Interviewer: What is the target, and where does the binder sit?

Designer: It is a DUF4123 domain-containing protein from Halomonas, possibly just one domain of it. A nanobody covers a patch of strands, loops and helix that mixes arginines with hydrophobic side chains. All structures and binding effects here come from calculation, not experiment.

Interviewer: The target sequence is: MSSTWMMIDGKLNPQAMQSLYTQGMAEEVRPILLGTPYAPIAASGPLLARIGDDSQLHEHWRANESPALHAWCLNSSLPALSLVAHWRRRLLLQGPQGRRLWLRYADARVITRGLAHAVFPRGFWHATTSLQLAANQGACSLLPEPDWEEPSTPTMTPHFSLGEQQLALLSPLSRTQEMPT

The starting nanobody, our first template, is: QVQLQESGGGLVQPGGSLRLSCAASGRTSDTFAMGWFRQAPGKGREFVASIDLYDGGTDYTDSVKGRFTISRDNAKNTMYLQMNNLKPEDTATYYCARLLDWYFQFSVEFYDHWGQGTQVTVSS

Computed backbone of the complex, before any changes:
């Protein structure tokens, strides 16, 4: 049986973690960074919220406002702990020259840019059957990758690589001017 | 709010070693990572090395891999850059910098606080 989850960026929504635990908001809340070395900043990281038909979170998402500003929804048949591990494996990427990078995948704008330019690596969407990037947009169905073998480790070491152009297309800073400031 | 102070620069012959220090003071509890950048005369600042303050993970630019080692002492709130086998092309002003809780550690635009710099000169 598939469940609907909302992915929320805690940096964009500073009060989201507190709001999500209030009655009527979500059926289950899974901060991705809890249980990792990054637990002290879990409230600023990606947050998964399982939502039902009457979740109040839908109203905020429809309005594109806190605690769901730029949030997006996905459907997955994974149990909650497996879903958390799945998204932990996608948080840190191997970038150009082997450098580690954090992907802001809880920001729907990042996902929108990545899908528009087909930049996500093979296996990235494993076990995700559909997604919806905004309440006023239709759902996007995702095709299975039957020969993909999902890593079984729960570690946050990079499992995916992106090249320099792919990272530029995903970055909210892809048009940033040169320093000096 | 955050203040960063570099030290340990100097004049050294090719093949020599130096250890740079970056002492951080003020509000540091929201710092995600620390980094070293360098700037040669007439050039922009370039990334040298970084260290993630949560899992200890490090990154280096290719030209310094195997020669430079970044480390930190949490108790002293100090970051270090051990520079071995120094070459004339390493001559630059070295800056330490603080990365906000933003996610791209190698790009200068993500660092919001900078030290004043320490000069490293590698010359015969």
């Amino acid at each position: 049986m598939s469940s609907t989850w909302m992915m929320i960026d805690g940096k964009l929504n500073p009060q989201a973690m507190q709001s999500l635990y209030t009655q009527g908001m979500a059926e289950e809340v899974r901060p991705i960074l809890l249980g990792t070395p990054y637990a002290p900043i879990a409230a600023s990281g990606p947050l998964l919220a399982r939502i039902g038909d009457d979740s109040q979170l839908h109203e905020h998402w429809r309005a594109n406002e806190s605690p769901a500003l730029h949030a997006w929804c996905l459907n997955s048949s994974l149990p909650a702990l497996s879903l958390v591990a799945h998204w932990r494996r996608r948080l840190l990427l191997q970038g150009p020259q082997g450098r580690r990078l954090w992907l802001r995948y809880a920001d729907a704008r990042v996902i929108t840019r990545g899908l528009a330019h087909a930049v996500f690596p093979r296996g990235f969407w494993h076990a995700t059957t559909s997604l919806q990037l905004a309440a006023n947009q239709g759902a996007c169905s995702l095709l299975p990758e039957p020969d993909w073998e999902e890593p079984s480790t729960p570690t946050m070491t990079p499992h995916f690589s992106l090249g320099e152009q792919q990272l530029a297309l995903l970055s909210p800073l892809s048009r940033t001017q040169e320093m000096p400031t | 709010q955050v203040q960063l102070q570099e030290s340990g620069g100097g004049l050294v012959q090719p093949g020599g070693s130096l250890r740079l220090s970056c002492a951080a003071s003020g509000r540091t509890s929201d710092t995600f990572a620390m980094g070293w950048f360098r700037q040669a005369p007439g050039k922009g600042r370039e990334f040298v090395a970084s260290i993630d303050l949560y899992d200890g993970g490090t990154d280096y630019t290719d030209s310094v891999k195997g020669r430079f080692t970044i480390s930190r002492d949490n108790a002293k709130n100090t970051m270090y850059l051990q520079m071995n086998n120094l070459k004339p092309e390493d001559t630059a002003t070295y800056y330490c910098a603080r990365l906000l809780d933003w996610y791209f550690q190698f790009s200068v635009e993500f660092y919001d606080h900078w030290g004043q710099g320490t000069q490293v000169t590698v010359s015969s």

Numbering is sequential along each chain, with no antibody scheme. What happens with Phe32Leu/Tyr54Thr?

Designer: The binder's Phe32, in CDR1, rests against the target's Ile41 and Trp102, and its Tyr54, in CDR2, against Tyr38, Pro40 and Ile41. Computed binding goes down, and the variant cannot be placed reliably. Smaller side chains probably cover this hydrophobic patch poorly, though either mutation could be responsible.

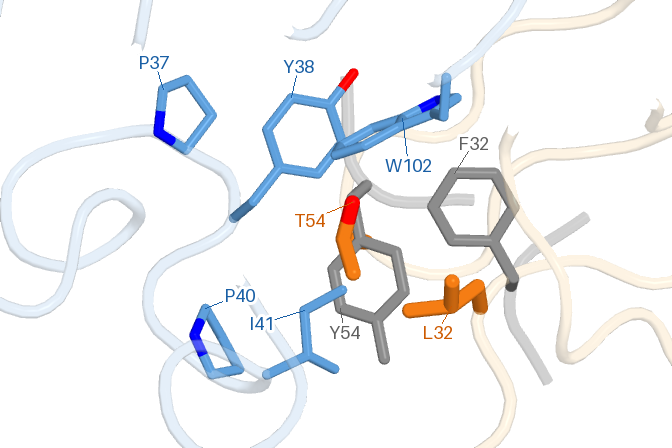
Phe32Leu/Tyr54Thr near the target's Tyr38, Ile41 and Trp102, with old side chains gray, new ones orange and target residues blue. Throughout, dashed lines are the polar contacts of just the one model drawn; the description keeps to bonds found in a majority of the models.

Interviewer: And Phe104Arg, in CDR3?

Designer: The binder's Phe104 touches the target's Ser171. The predicted effect is negative. No trustworthy pose emerges, so there are no contacts to explain why.

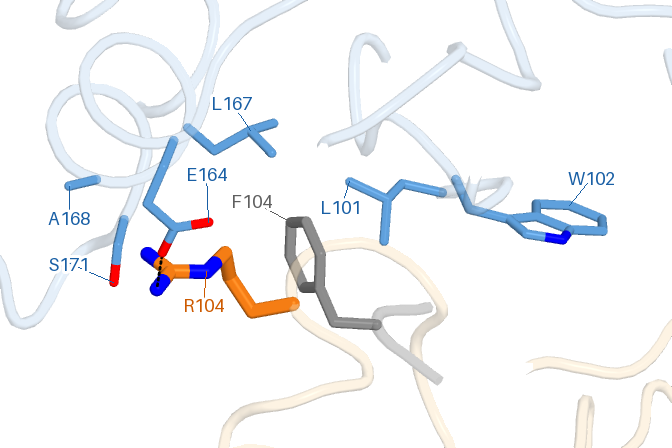
Phe104Arg near the target's Leu101, Glu164 and Ser171.

Interviewer: What about Gly57Tyr/Phe106Asp?

Designer: Gly57, in CDR2, only grazes the target's Arg100, while Phe106, in CDR3, lies against its Arg99 and Leu101. Computed binding goes up sharply, and this becomes the template. Tyr57 leans on Arg100 and hydrogen-bonds to the target's Gly98 backbone, and Asp106 forms a salt bridge with Arg99. The pose shifts, giving the binder's Trp102 and Phe104 new neighbours. An aromatic ring and an acid both suit arginines, but the credit cannot be divided.

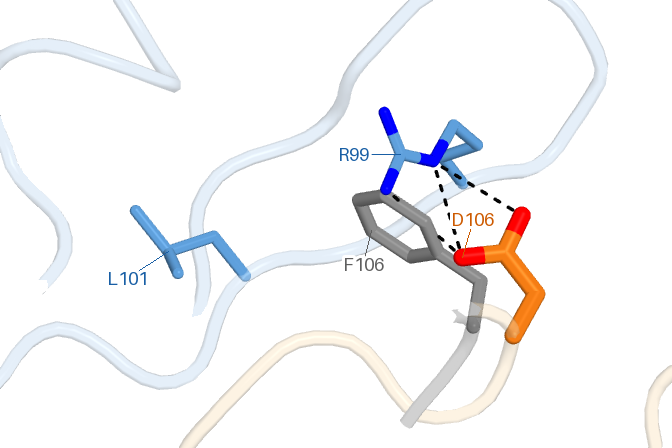
Phe106Asp beside the target's Arg99 and Leu101.

Interviewer: How does Tyr57Arg compare?

Designer: Tyr57 has those contacts with the target's Gly98 and Arg100. The variant is inferior by the score. Arg57 keeps both but puts a positive charge beside Arg100, so repulsion is the likely cost.

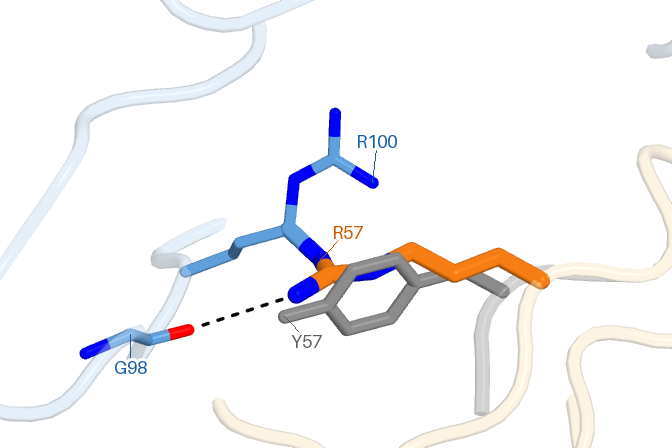
Tyr57Arg beside the target's Gly98 and Arg100.

Interviewer: What does Trp102Pro do in CDR3?

Designer: The binder's tryptophan spreads across the target's Leu33, Gly45, Pro46, Trp102 and Arg104. The predicted effect is positive, and the template takes the proline. Pro102 touches only the target's Trp102, so contacts alone don't explain the gain. Proline may stiffen the loop in a useful shape.

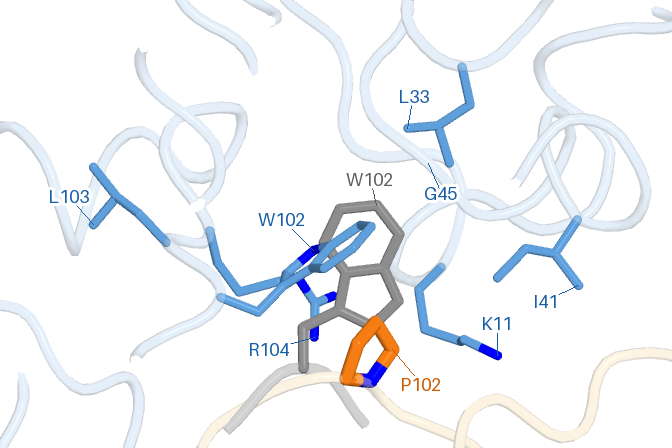
Trp102Pro near the target's Leu33, Gly45, Trp102 and Arg104.

Interviewer: And Asp30Gln/Leu100Ser?

Designer: Asp30, in CDR1, just brushes the target's Ile41, and Leu100, in CDR3, its Lys11. Computed binding goes down. Neither replacement holds a lasting contact. So little is lost directly that the cause is unclear, though the old residues may support their loops.

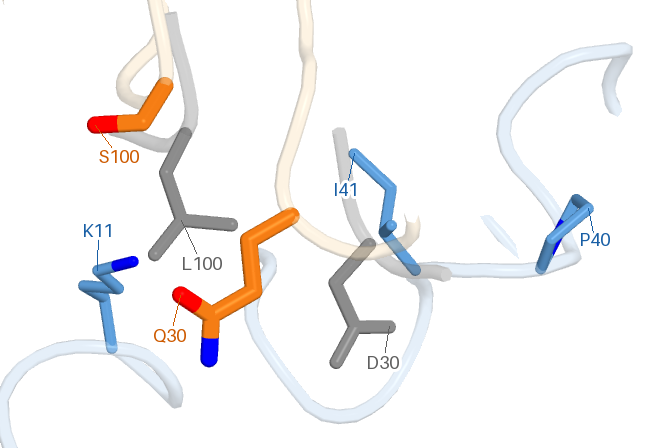
Asp30Gln/Leu100Ser near the target's Lys11, Pro40 and Ile41.

Interviewer: How does Asp55Pro/Tyr103Phe fare?

Designer: Asp55, in CDR2, hydrogen-bonds to the target's Tyr38 and pairs with its Arg100. Tyr103, in CDR3, bonds backbone to backbone with the target's Trp102, hydrogen-bonds to its Arg104 and touches Pro172. The predicted effect is strongly negative, with no dependable pose. Proline can make neither of the aspartate's polar contacts and may distort CDR2, but this pair alone cannot settle the blame.

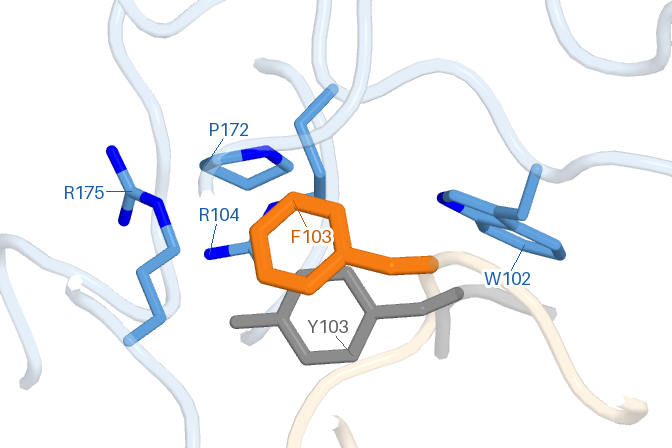
Tyr103Phe near the target's Trp102, Arg104 and Pro172.

Interviewer: What about Phe104Trp/Phe110Val?

Designer: Phe104 now nestles among the target's Arg99, Arg100, Leu101, Leu167 and Ser171, and Phe110, also in CDR3, meets Leu173. By the score, this variant is inferior. Trp104 touches Leu101, Leu167 and Ala168 but neither arginine, and the binder's Gln105 loses a hydrogen bond to Arg100. Val110 still reaches Leu173. The larger ring may fit awkwardly, or valine may cover too little.

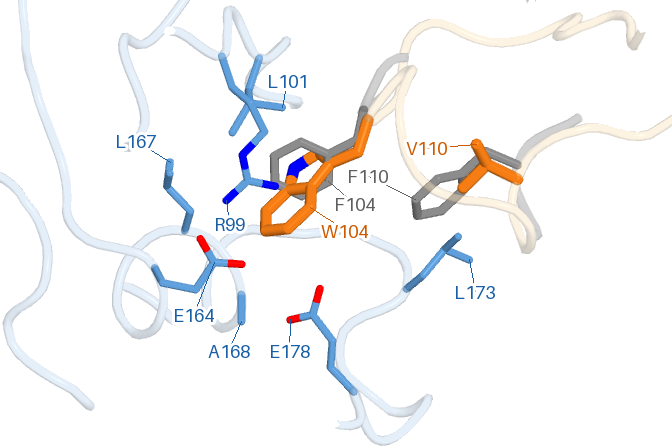
Phe104Trp/Phe110Val near the target's Leu101, Leu167 and Leu173.

Interviewer: And Phe104Leu/Asp106Tyr?

Designer: Phe104 fills that same niche, and Asp106 pairs with the target's Arg99. Computed binding is about level, so the template stays. In a shifted pose, Leu104 moves to the target's Arg175, while Tyr106 lies along Arg99, Arg100 and Leu101 and hydrogen-bonds to the Arg100 backbone. The tyrosine seems to take over some of Phe104's packing, perhaps offsetting the lost salt bridge.

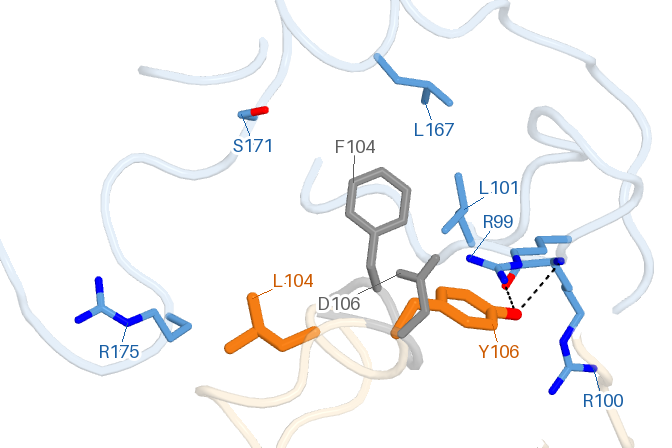
Phe104Leu/Asp106Tyr near the target's Arg99, Arg100, Leu101 and Arg175.

Interviewer: What comes of Tyr103Gln/Asp106Leu?

Designer: Tyr103 hydrogen-bonds to the target's Trp102 and Arg104, and Asp106 holds its Arg99. The predicted effect is negative. The pose moves, Gln103 touches Arg104 and Pro172 without either hydrogen bond, and Leu106 hardly reaches Arg99. This time nothing appears to replace the lost polar contacts.

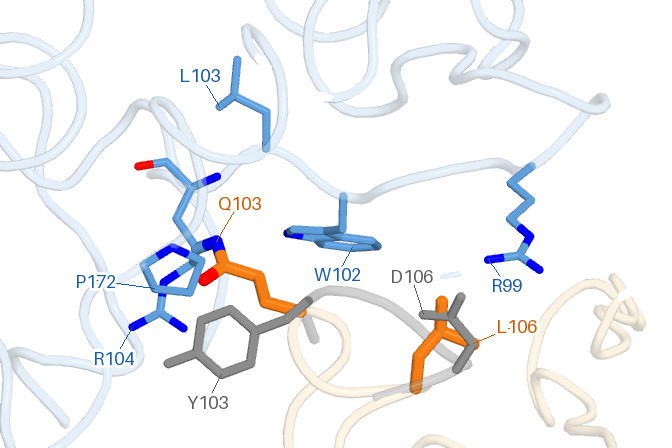
Tyr103Gln/Asp106Leu near the target's Arg99, Trp102, Arg104 and Pro172.

Interviewer: And Asp101Asn/Phe110Arg?

Designer: In CDR3, Asp101 sits against the target's Lys11, and Phe110 against its Leu173. Computed binding goes down. The binder shifts, Asn101 only skims Lys11, and Arg110 leaves Leu173 for Gln177. Removing an acid beside a lysine and a ring beside a leucine could each contribute.

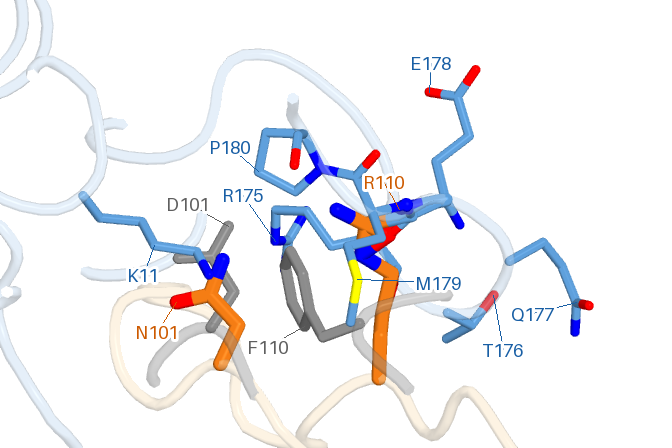
Asp101Asn/Phe110Arg near the target's Lys11 and Gln177.

Interviewer: What does Tyr103Phe do alone?

Designer: Tyr103 has its hydrogen bonds to the target's Trp102 and Arg104, and touches Pro172. The predicted effect is roughly neutral, leaving the template unchanged. Phe103 keeps the packing and the backbone bond, losing only the hydrogen bond to Arg104. The hydroxyl looks dispensable, which points to Asp55Pro as the problem in the earlier pair.

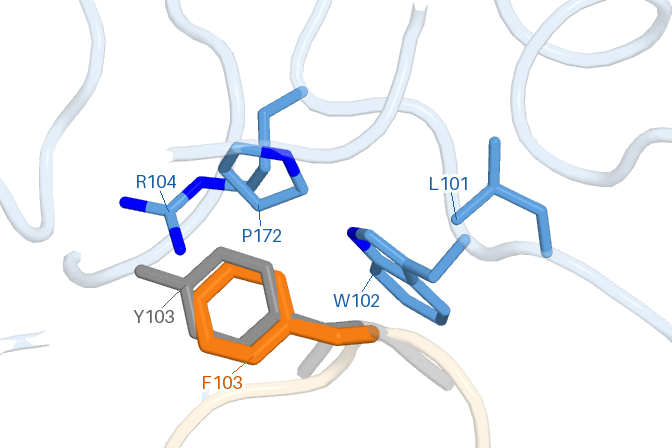
Tyr103Phe near the target's Trp102, Arg104 and Pro172.

Interviewer: And Tyr103Phe/Phe104Arg together?

Designer: Tyr103 lies by the target's Trp102, Arg104 and Pro172, and Phe104 in the niche around its Leu101 and Leu167. The variant is superior by the score and becomes the template. Phe103 keeps the backbone bond and meets Leu170, Ser171 and Pro172. The binder's new Arg104 rests on Leu101 and forms a salt bridge with the target's Glu164. Since Tyr103Phe alone is neutral, the arginine probably drives the gain. It has the opposite effect in the starting design, so it seems to depend on the surrounding mutations.

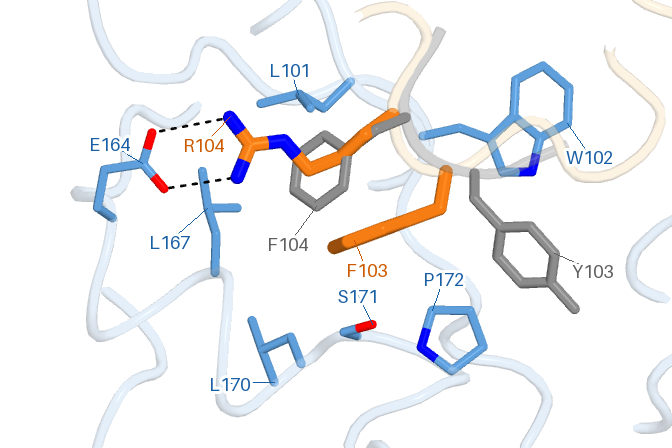
Tyr103Phe/Phe104Arg near the target's Leu101, Trp102, Glu164 and Pro172.

Interviewer: What about Ser107Trp/Phe110Leu?

Designer: Ser107, in CDR3, has no persistent contact, while Phe110 covers the target's Pro172 and Leu173. Computed binding goes down steeply, and the nanobody adopts a different pose. Trp107 meets the target's Trp102, Leu103, Leu170 and Ser171, and Leu110 ends up at Pro180. The bulky tryptophan may compete for the surface Phe103 uses, though losing the ring at 110 could also matter.

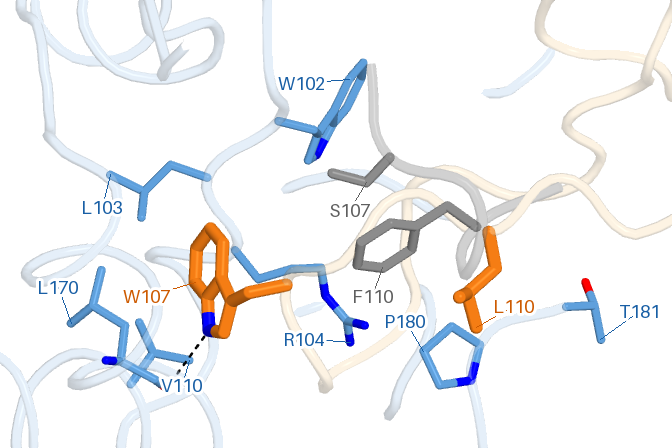
Ser107Trp/Phe110Leu near the target's Trp102, Leu170 and Pro180, with the old binder laid onto the new pose.

Interviewer: And Arg104Gln?

Designer: The binder's Arg104 touches the target's Leu101 and pairs with Glu164. The predicted effect is negative. Gln104 contacts Leu101 and Leu167 but cannot form the salt bridge, which suggests that the charge matters here.

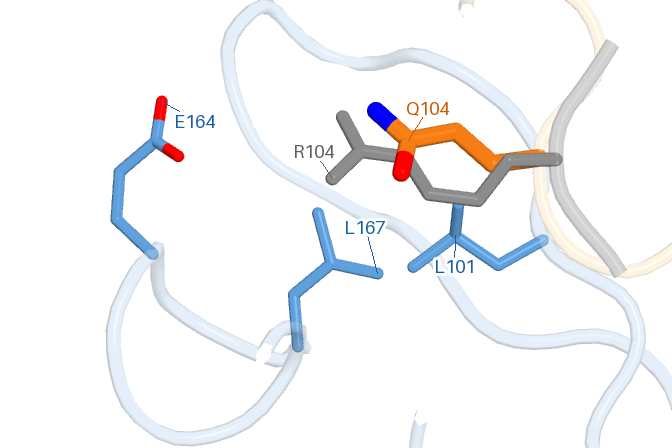
Arg104Gln near the target's Leu101, Glu164 and Leu167.

Interviewer: Which design comes out best overall?

Designer: The one carrying Gly57Tyr/Trp102Pro/Tyr103Phe/Phe104Arg/Phe106Asp. It is far superior to the start by the score, and its interface is predicted with confidence.

Its sequence is: QVQLQESGGGLVQPGGSLRLSCAASGRTSDTFAMGWFRQAPGKGREFVASIDLYDGYTDYTDSVKGRFTISRDNAKNTMYLQMNNLKPEDTATYYCARLLDPFRQDSVEFYDHWGQGTQVTVSS

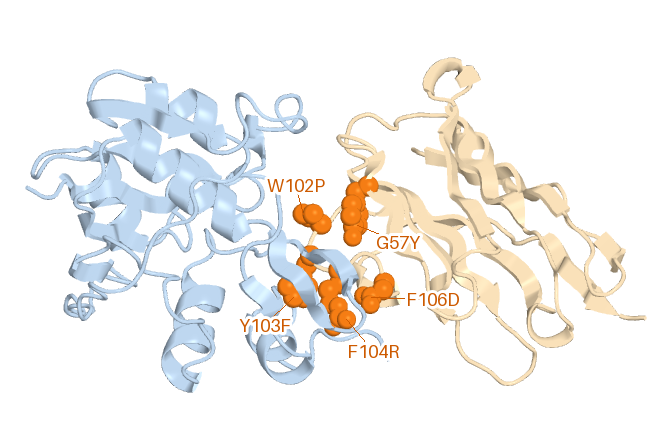
The final complex, with the target pale blue, the binder pale orange and side chains that differ from the start as orange spheres.

Interviewer: So what does this target want from a binder?

Designer: The predictions favor acids facing its arginines: the binder's Asp52 and Asp55 at Arg100, and Asp59 and Asp106 at Arg99, although tyrosine at 106 is tolerated alongside Leu104. They favor aromatic rings at 32 and 54 around the target's Tyr38, at 57 against its Arg100, and at 110 on its Pro172 and Leu173, though 32, 54 and 110 change only in pairs. At the heart of CDR3, they favor proline at 102, an aromatic at 103 with its backbone bonded to the target's Trp102, and, in that setting, arginine at 104 reaching Glu164. They argue against positive charge beside the target's Arg100 and, less certainly, against proline at 55, bulk at 107 and shrinking the aromatics at 32, 54 and 110.